Editing a nanobody against a Thermomonosporaceae anti-anti-sigma factor

Target anti-anti-sigma factor: MTVWRITDGEGGLDSGARAAAPRYDIVEHDTALLRIAAASASPRLQMSGEIDVSNAPDVGNALHAAQARMPGDLHVDLTAVEFVDVAGLRAFTKAARDLDEHGRLLVLHAVSPHIDRLFAMIGWHTSPGLQIHCRPRR

Starting nanobody: EVQLVESGGGLVQAGGSLGLSCSASGLISRIKSTGWYRQAPGKQREFVARIYSDGSIKYADTVKGRFTISRDNAKNTVYLQMNSLKPEDTAVYYCSSVLYSAPRYWGQGTLVTVSS

The predicted pose of the binder on its target:
């Protein structure tokens, strides 16, 4: 997994060494369907599983808690998320809008091509404060 | 890749005005928004103002009514006009551009010092 650098002007450790992976030491949500973990030392979250109407509020709450805990752009690793319904997409766009009010971004990393296409089909890929980084194709 | 260069910083007396510029070069057609941030010694970097590609604008509450952001598309330059300056506005001012699908870019910063 590629470690994303902090975008608030703090330099990464790119000079001749690989950046250390974030430690996701806060468990915000942990069910059979969805796990959400946050880093205590940086504004980052990792999600795995499926996001739907049953857990979209938990996604929103985790994003809000992370926003309140740390300054700067908020980064979400979606490597292990293959499904998001409209309620989940809305949770992300709402969080992005909230962050945008303070000049901050919600940055979604490793978004599957399917989820990226869903954002585009409903026109939410251009939402204020939202930035989507799609997974590489093979 | 986008490169951003700030200019216009300097020393100004309280109550005075100063204009900052941010010139962009490189893959500028992909820029979603360009904004100004500032960092005073010992403080976290804070948002000042942003202008989006569609022309919409946002300001931080602390600068509304005093600062104006604008853009000259022909020169690929974003401006920050700062009026009614206070010593609390003393900071290094940074320009930042947000793209749709790439990490955000930052300039090197320009120092603004507001003396009493």
């Amino acid at each position: 997994m590629t470690v994303w650098r902090i975008t608030d002007g703090e330099g990464g450790l790119d000079s001749g060494a690989r950046a250390a992976a974030p430690r996701y030491d806060i468990v915000e949500h942990d069910t059979a369907l969805l796990r959400i973990a946050a880093a205590s030392a940086s504004p980052r979250l990792q999600m795995s599983g499926e996001i739907d109407v049953s857990n979209a509020p938990d996604v929103g709450n985790a994003l809000h808690a992370a926003q309140a805990r740390m300054p700067g752009d908020l980064h979400v690793d979606l490597t292990a998320v293959e499904f998001v319904d409209v309620a989940g997409l809305r949770a992300f766009t709402k969080a992005a809008r909230d962050l945008d009010e303070h000049g901050r971004l919600l940055v979604l990393h490793a978004v599957s091509p399917h989820i990226d296409r869903l954002f585009a089909m409903i026109g939410w890929h251009t939402s204020p404060g939202l930035q989507i980084h799609c997974r590489p194709r093979r | 890749e986008v490169q951003l260069v700030e200019s216009g910083g300097g020393l100004v007396q309280a109550g005075g005005s100063l204009g900052l510029s941010c010139s962009a070069s490189g893959l500028i057609s992909r820029i979603k928004s360009t904004g100004w941030y500032r960092q005073a010694p010992g403080k976290q970097r804070e948002f000042v103002a942003r202008i989006y590609s569609d022309g919409s604008i946002k300001y931080a509450d602390t600068v509304k009514g005093r600062f104006t952001i604008s853009r000259d598309n022909a020169k690929n330059t974003v401006y920050l006009q700062m009026n009614s300056l206070k010593p609390e506005d003393t900071a290094v001012y940074y320009c930042s551009s947000v793209l749709y699908s790439a990490p955000r870019y930052w300039g090197q910063g320009t120092l603004v010092t507001v003396s009493s």

The site centres on two stretches of the target, Asp100 to Leu105 and His125 to His133, each running from a helix through a loop into a strand. Target residues are always labelled as such below, and all others belong to the nanobody, which is numbered sequentially rather than by an antibody scheme. All structures and outcomes here are computed, with each effect judged at a predicted interface rather than measured. Each mutant is built on and compared with the current lead, initially the starting nanobody.

1. What happens on changing Ser33 to Tyr in CDR1 and Ala102 to Arg in CDR3? Prediction: The modelled interaction gets stronger, and this mutant becomes the current lead. Ser33 has no stable contact, whereas Tyr33 rests against target Pro128 and hydrogen bonds to target Asp100 and the backbone of target Gly129. Position 102 keeps its backbone bond to target Gln131. Tyrosine's reach plausibly helps, but the pose shifts and neither edit is tested alone.

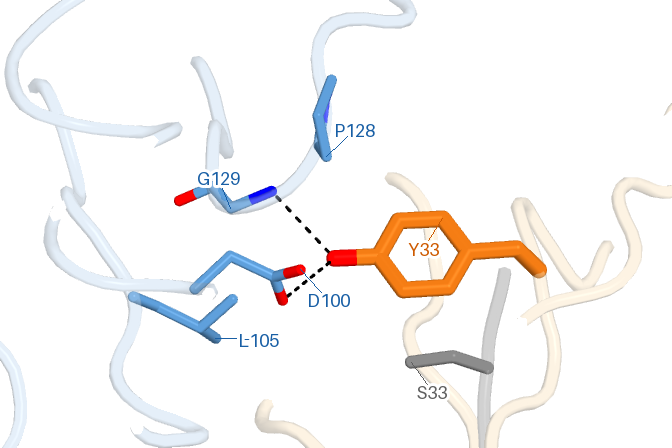
Ser33 to Tyr, with the old side chain gray, the new one orange, and target Asp100, Leu105, Pro128 and Gly129 blue. Only one of the repeated predictions is pictured each time, with dashes for its possible hydrogen bonds; the text goes by what most predictions agree on, which may be fewer bonds.

2. How do Arg50 to Ala and Tyr52 to Ser, both in CDR2, affect the design? Prediction: Predicted affinity decreases sharply. Arg50 forms a salt bridge with target Asp100 and lies against target Pro128, while Tyr52 only grazes the site. The mutant has no reliable pose, so losing the charge pair is an inferred cause.

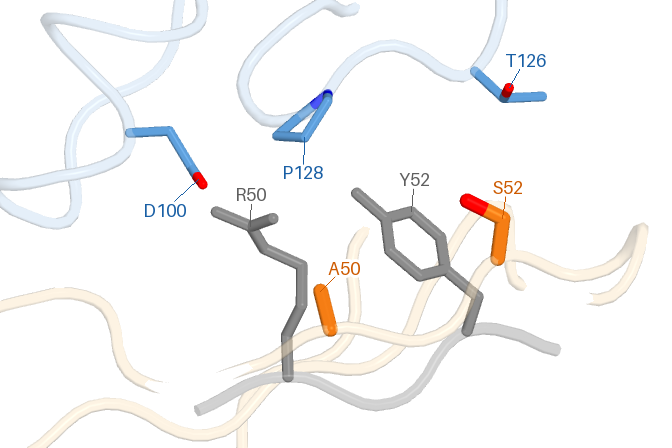
Arg50 to Ala and Tyr52 to Ser, with target Asp100, Thr126 and Pro128.

3. What follows from Lys32 to Tyr and Tyr33 to Ala in CDR1? Prediction: The modelled interaction gets much weaker. In the current lead, Lys32 hydrogen bonds to the backbone of target His125 and Leu130, and Tyr33 spans both stretches of the site. Both side chains are replaced, and the mutant cannot be placed with confidence.

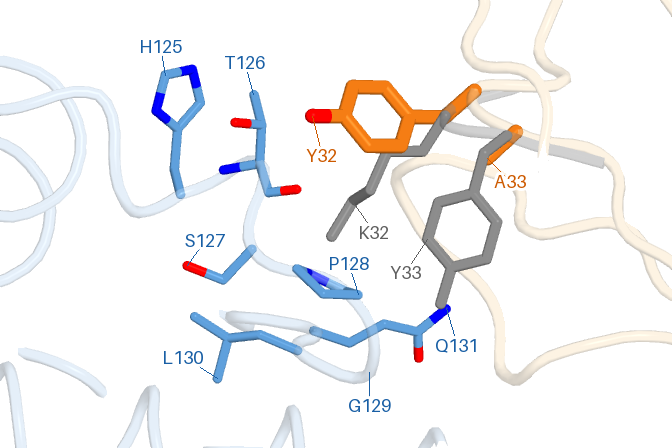
Lys32 to Tyr and Tyr33 to Ala, overlaid on the earlier pose beside target His125 through Gln131.

4. What about Pro103 to Leu and Arg104 to Tyr in CDR3? Prediction: Predicted affinity decreases. Pro103 hardly meets the target, but the nanobody's Arg104 pairs with target Asp100, bonds to the backbone of target Gly103 and touches target Leu105. Tyrosine lacks the positive charge, a possible cause, though the new pose is uncertain.

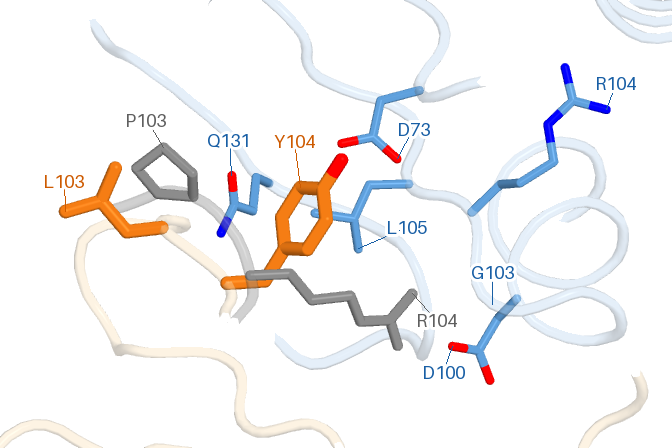
Pro103 to Leu and Arg104 to Tyr, overlaid on the earlier pose near target Asp100, Gly103, Leu105 and Gln131.

5. How does the design respond to Lys32 to Asp with Arg50 to Met? Prediction: The modelled interaction gets far weaker. No dependable pose emerges. Aspartate would face backbone oxygens to which it cannot donate hydrogen bonds, and neutral methionine cannot keep the salt bridge to target Asp100.

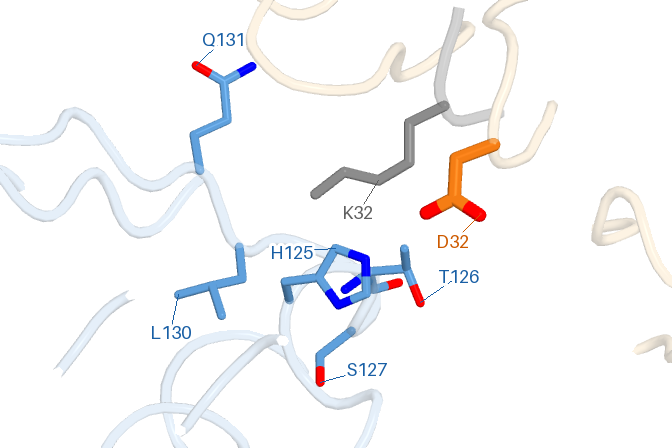
Lys32 to Asp, with target His125, Thr126, Ser127 and Leu130.

6. What does Arg102 to Gly do alone? Prediction: Predicted affinity increases, and the edit is carried forward. Both residues bond to target Gln131 through their backbone, so that contact needs no side chain. The contacts do not explain the gain.

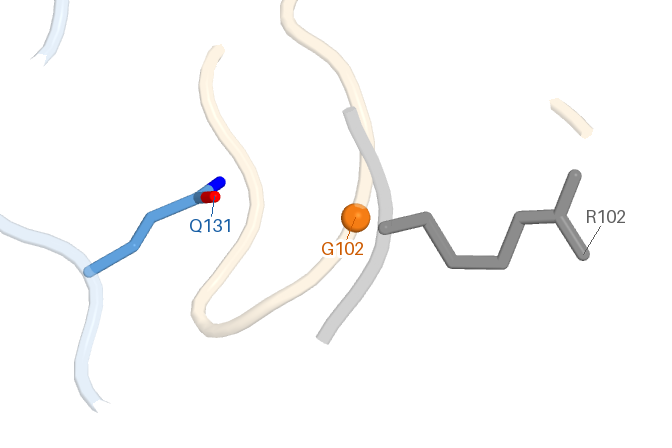
Arg102 to Gly, with target Gln131.

7. What is the effect of Lys32 to Leu with Tyr33 to Phe? Prediction: There is a large decrease in predicted affinity. Leucine lacks the amine that bonds to the backbone of target His125, Ser127 and Leu130, and phenylalanine lacks tyrosine's hydroxyl. The pose is unresolved, but nonpolar bulk seems insufficient for this pair of positions.

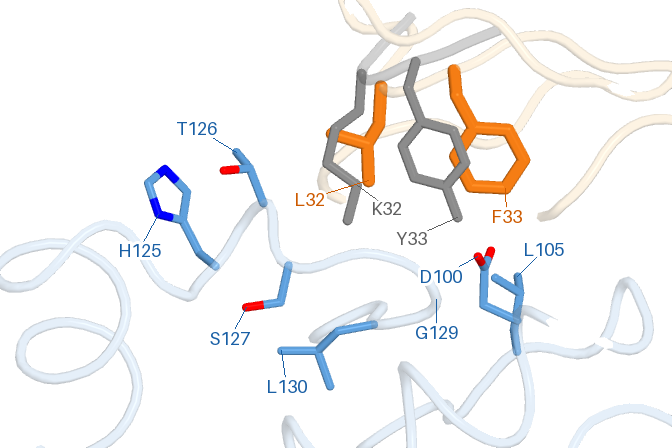
Lys32 to Leu and Tyr33 to Phe, with target Asp100, His125, Ser127, Gly129 and Leu130.

8. Where do Tyr33 to Ser and Tyr52 to Arg leave the design? Prediction: Predicted affinity is about unchanged, and the current lead stays. Ser33 gives up the tyrosine's contacts, while Arg52, in a shifted pose, gains a salt bridge to target Asp100 and packs against target Pro128. Reaching the same residues from CDR2 may offset the loss.

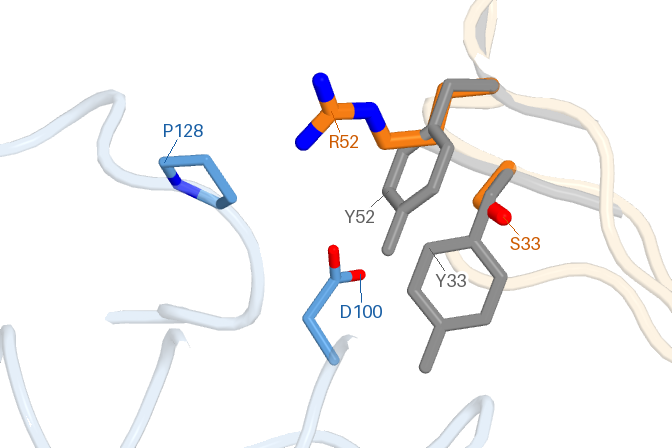
Tyr33 to Ser and Tyr52 to Arg near target Asp100 and Pro128, with the old binder overlaid on the new pose.

9. What comes of Lys32 to Gln with Gly102 to Thr? Prediction: The modelled interaction gets much weaker. Glutamine can donate hydrogen bonds, but it is shorter than lysine and neutral, so it may suit the target's backbone oxygens less well. Without a trustworthy pose, the part played by Thr102 is unclear.

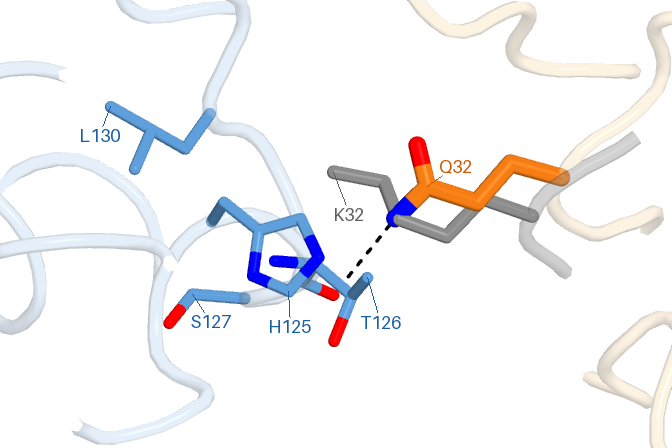
Lys32 to Gln, with target His125, Thr126, Ser127 and Leu130.

10. How does Lys32 to Tyr fare alongside Gly102 to Ala? Prediction: Predicted affinity decreases steeply. The mutant has no settled pose. Alanine at 102 supports the backbone bond to target Gln131 in the starting design, which points suspicion toward the lost lysine contacts.

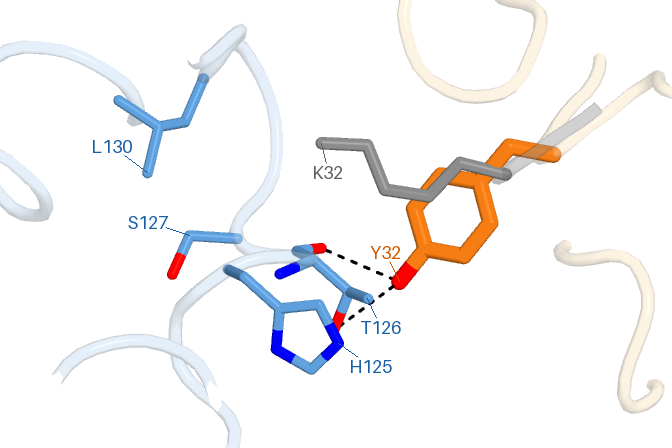
Lys32 to Tyr, with target His125, Thr126, Ser127 and Leu130.

11. What if Lys32 to Tyr is paired with Tyr33 to Ser? Prediction: The modelled interaction gets far weaker. No pose is convincing. The edits remove the side chains that bond to the target backbone between His125 and Leu130, and a tyrosine one position earlier apparently cannot stand in for them.

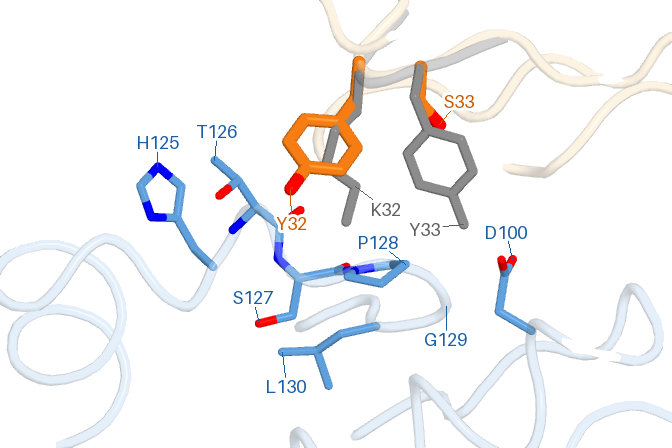
Lys32 to Tyr and Tyr33 to Ser, overlaid on the earlier pose near target Asp100 and His125 through Leu130.

12. What does Tyr33 to Gln do by itself? Prediction: Predicted affinity decreases greatly. Gln33 only brushes target Asp100 and loses the contacts with target Pro128 and Gly129. The pose shifts, and framework Tyr37 and Gln44 lose their hydrogen bonds to target Asp100 and His102, respectively. Polarity alone appears not to replace the ring and its hydroxyl.

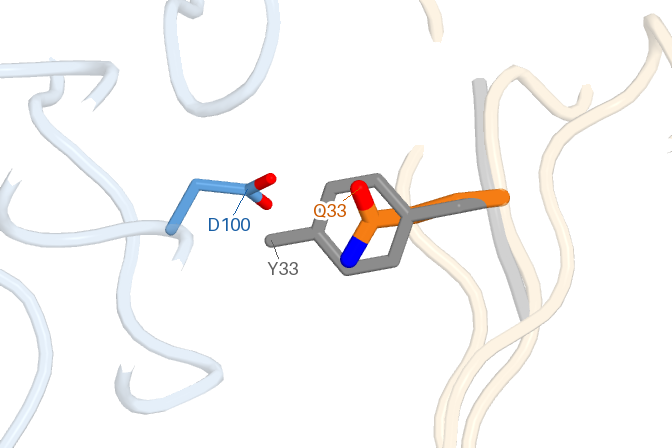
Tyr33 to Gln near target Asp100, with the old binder overlaid on the new pose.

13. And Tyr33 to Ala? Prediction: The modelled interaction gets weaker. Ala33 makes no lasting contact, and Arg50 no longer packs against target Pro128. This supports a contribution from tyrosine, though the contacts do not settle why alanine costs less than glutamine.

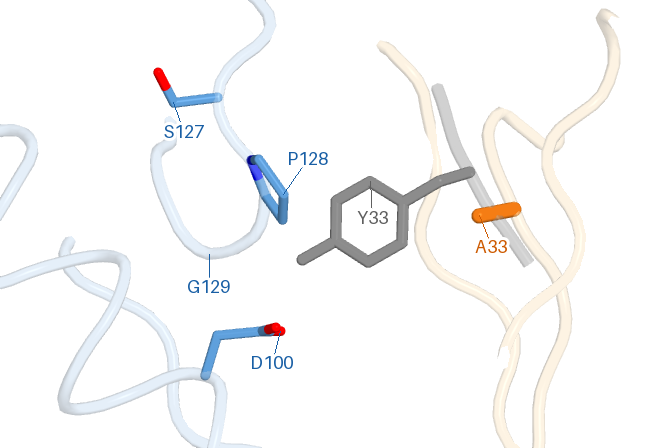
Tyr33 to Ala, with target Asp100, Ser127, Pro128 and Gly129.

14. What happens with Lys32 to Tyr as the only edit? Prediction: Predicted affinity decreases sharply. This edit alone is enough to leave the pose uncertain. A flexible chain ending in a positive amine probably fits the backbone oxygens of target His125, Ser127 and Leu130 in a way a rigid, neutral ring cannot.

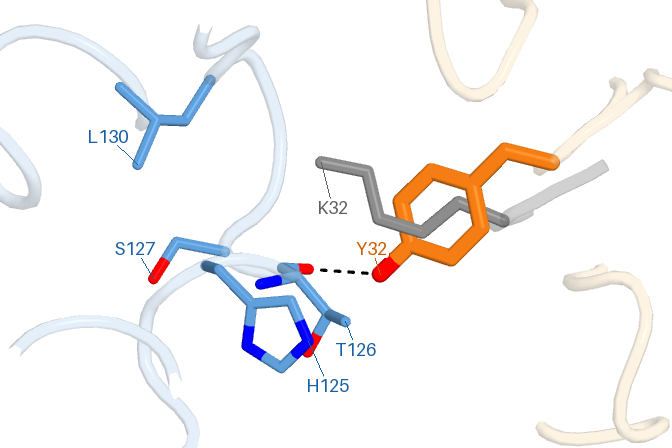
Lys32 to Tyr, beside target His125, Thr126, Ser127 and Leu130.

15. How does Leu99 to Phe in CDR3 change matters? Prediction: The modelled interaction gets stronger, and Phe99 joins the current lead. The backbone bond to target Gln131 persists, and neighbouring Tyr100 now rests against target Thr126. The new ring gains no target contact itself, so it may act by positioning the loop.

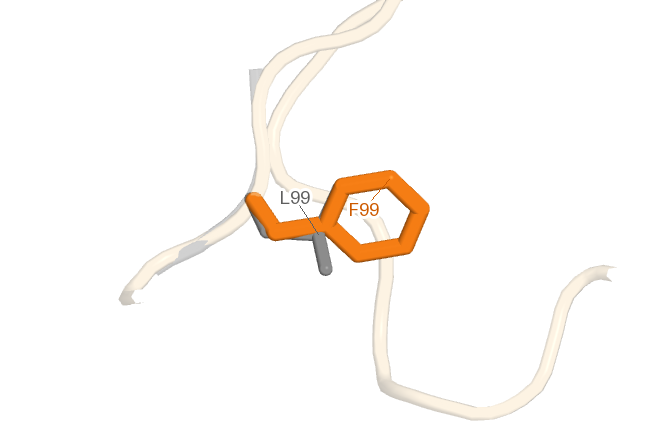
Leu99 to Phe, with no target residue near enough to be drawn.

16. What results from Ser101 to Thr with Gly102 to Arg? Prediction: Predicted affinity increases, and both edits are kept. Ser101 only skims the target strand, whereas Thr101 packs against target His133 and bonds to it through its own backbone. Arg102 retains the backbone bond to target Gln131. Branched threonine may favor an extended backbone here, but its effect is not isolated.

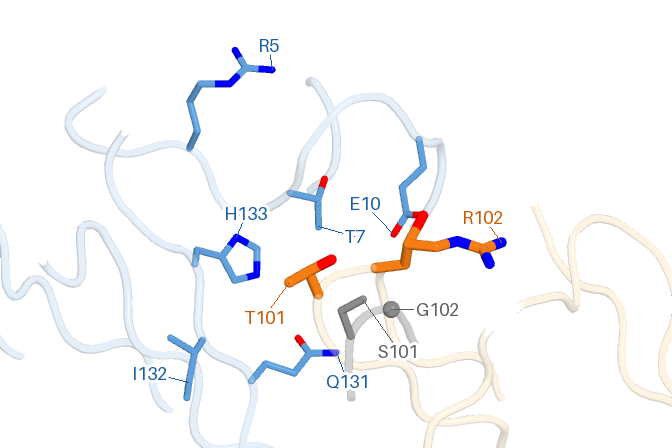
Ser101 to Thr and Gly102 to Arg, with target residues including Gln131, Ile132 and His133.

17. What do Tyr100 to Trp and Arg102 to Leu do together? Prediction: The modelled interaction gets much weaker. Trp100 still touches target His125 and Thr126, and Leu102 keeps the backbone bond to target Gln131. However, the pose shifts, bringing Val98 against target Leu105 while Thr101 loses its contacts with target His133. That loss may explain the result, and either edit could cause it.

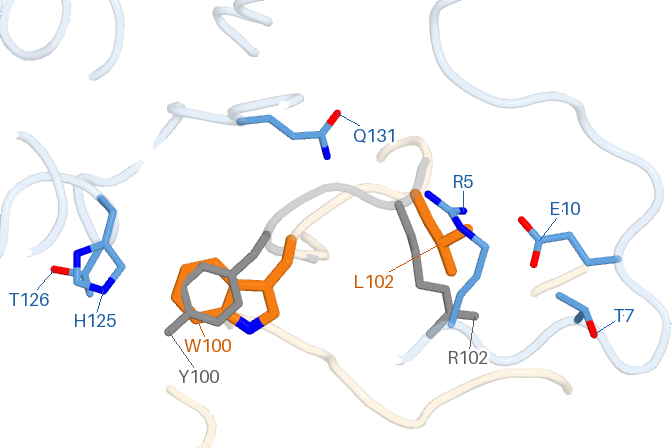
Tyr100 to Trp and Arg102 to Leu, with target residues including His125, Thr126 and Gln131.

The best design overall is mutant 16, with predicted affinity far above that of the start and a confidently modelled interface. Its net edits are Ser33 to Tyr, Leu99 to Phe, Ser101 to Thr and Ala102 to Arg.

Final nanobody: EVQLVESGGGLVQAGGSLGLSCSASGLISRIKYTGWYRQAPGKQREFVARIYSDGSIKYADTVKGRFTISRDNAKNTVYLQMNSLKPEDTAVYYCSSVFYTRPRYWGQGTLVTVSS

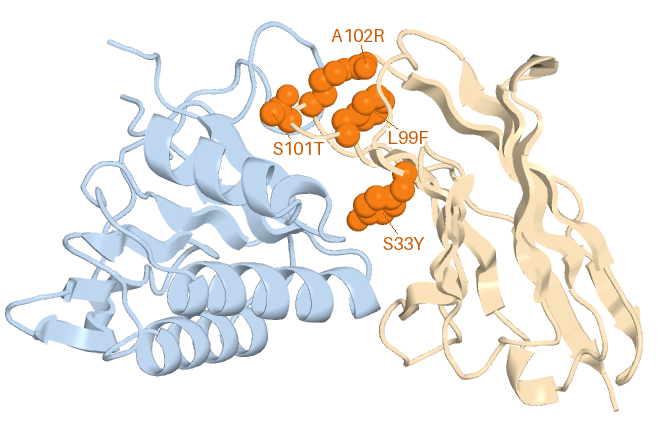
The final complex, with the target pale blue, the nanobody pale orange and side chains that differ from the start as orange spheres.

The predictions favor a binder that engages both stretches of the site. Lysine at 32 supplies a positive hydrogen bond donor to the backbone of target His125, Ser127 and Leu130. Tyrosine at 33 provides a ring for target Pro128 and hydrogen bonds to target Asp100 and Gly129. Arg50 and Arg104 meet target Asp100 with positive charge, while framework Tyr37, Gln44, Arg45, Phe47 and Trp106 cover target Asp100 through Gly103.

In CDR3, the models favor backbone bonds to target Gln131 and His133, with aromatic Phe99, Tyr100 against target His125 and Thr126, and Thr101 against target His133. Position 102 makes its bond with several different side chains. The predictions argue against replacing Lys32, removing Tyr33 without another partner for target Asp100 and Pro128, and combinations of edits that strip away the arginine salt bridges or draw CDR3 off target His133.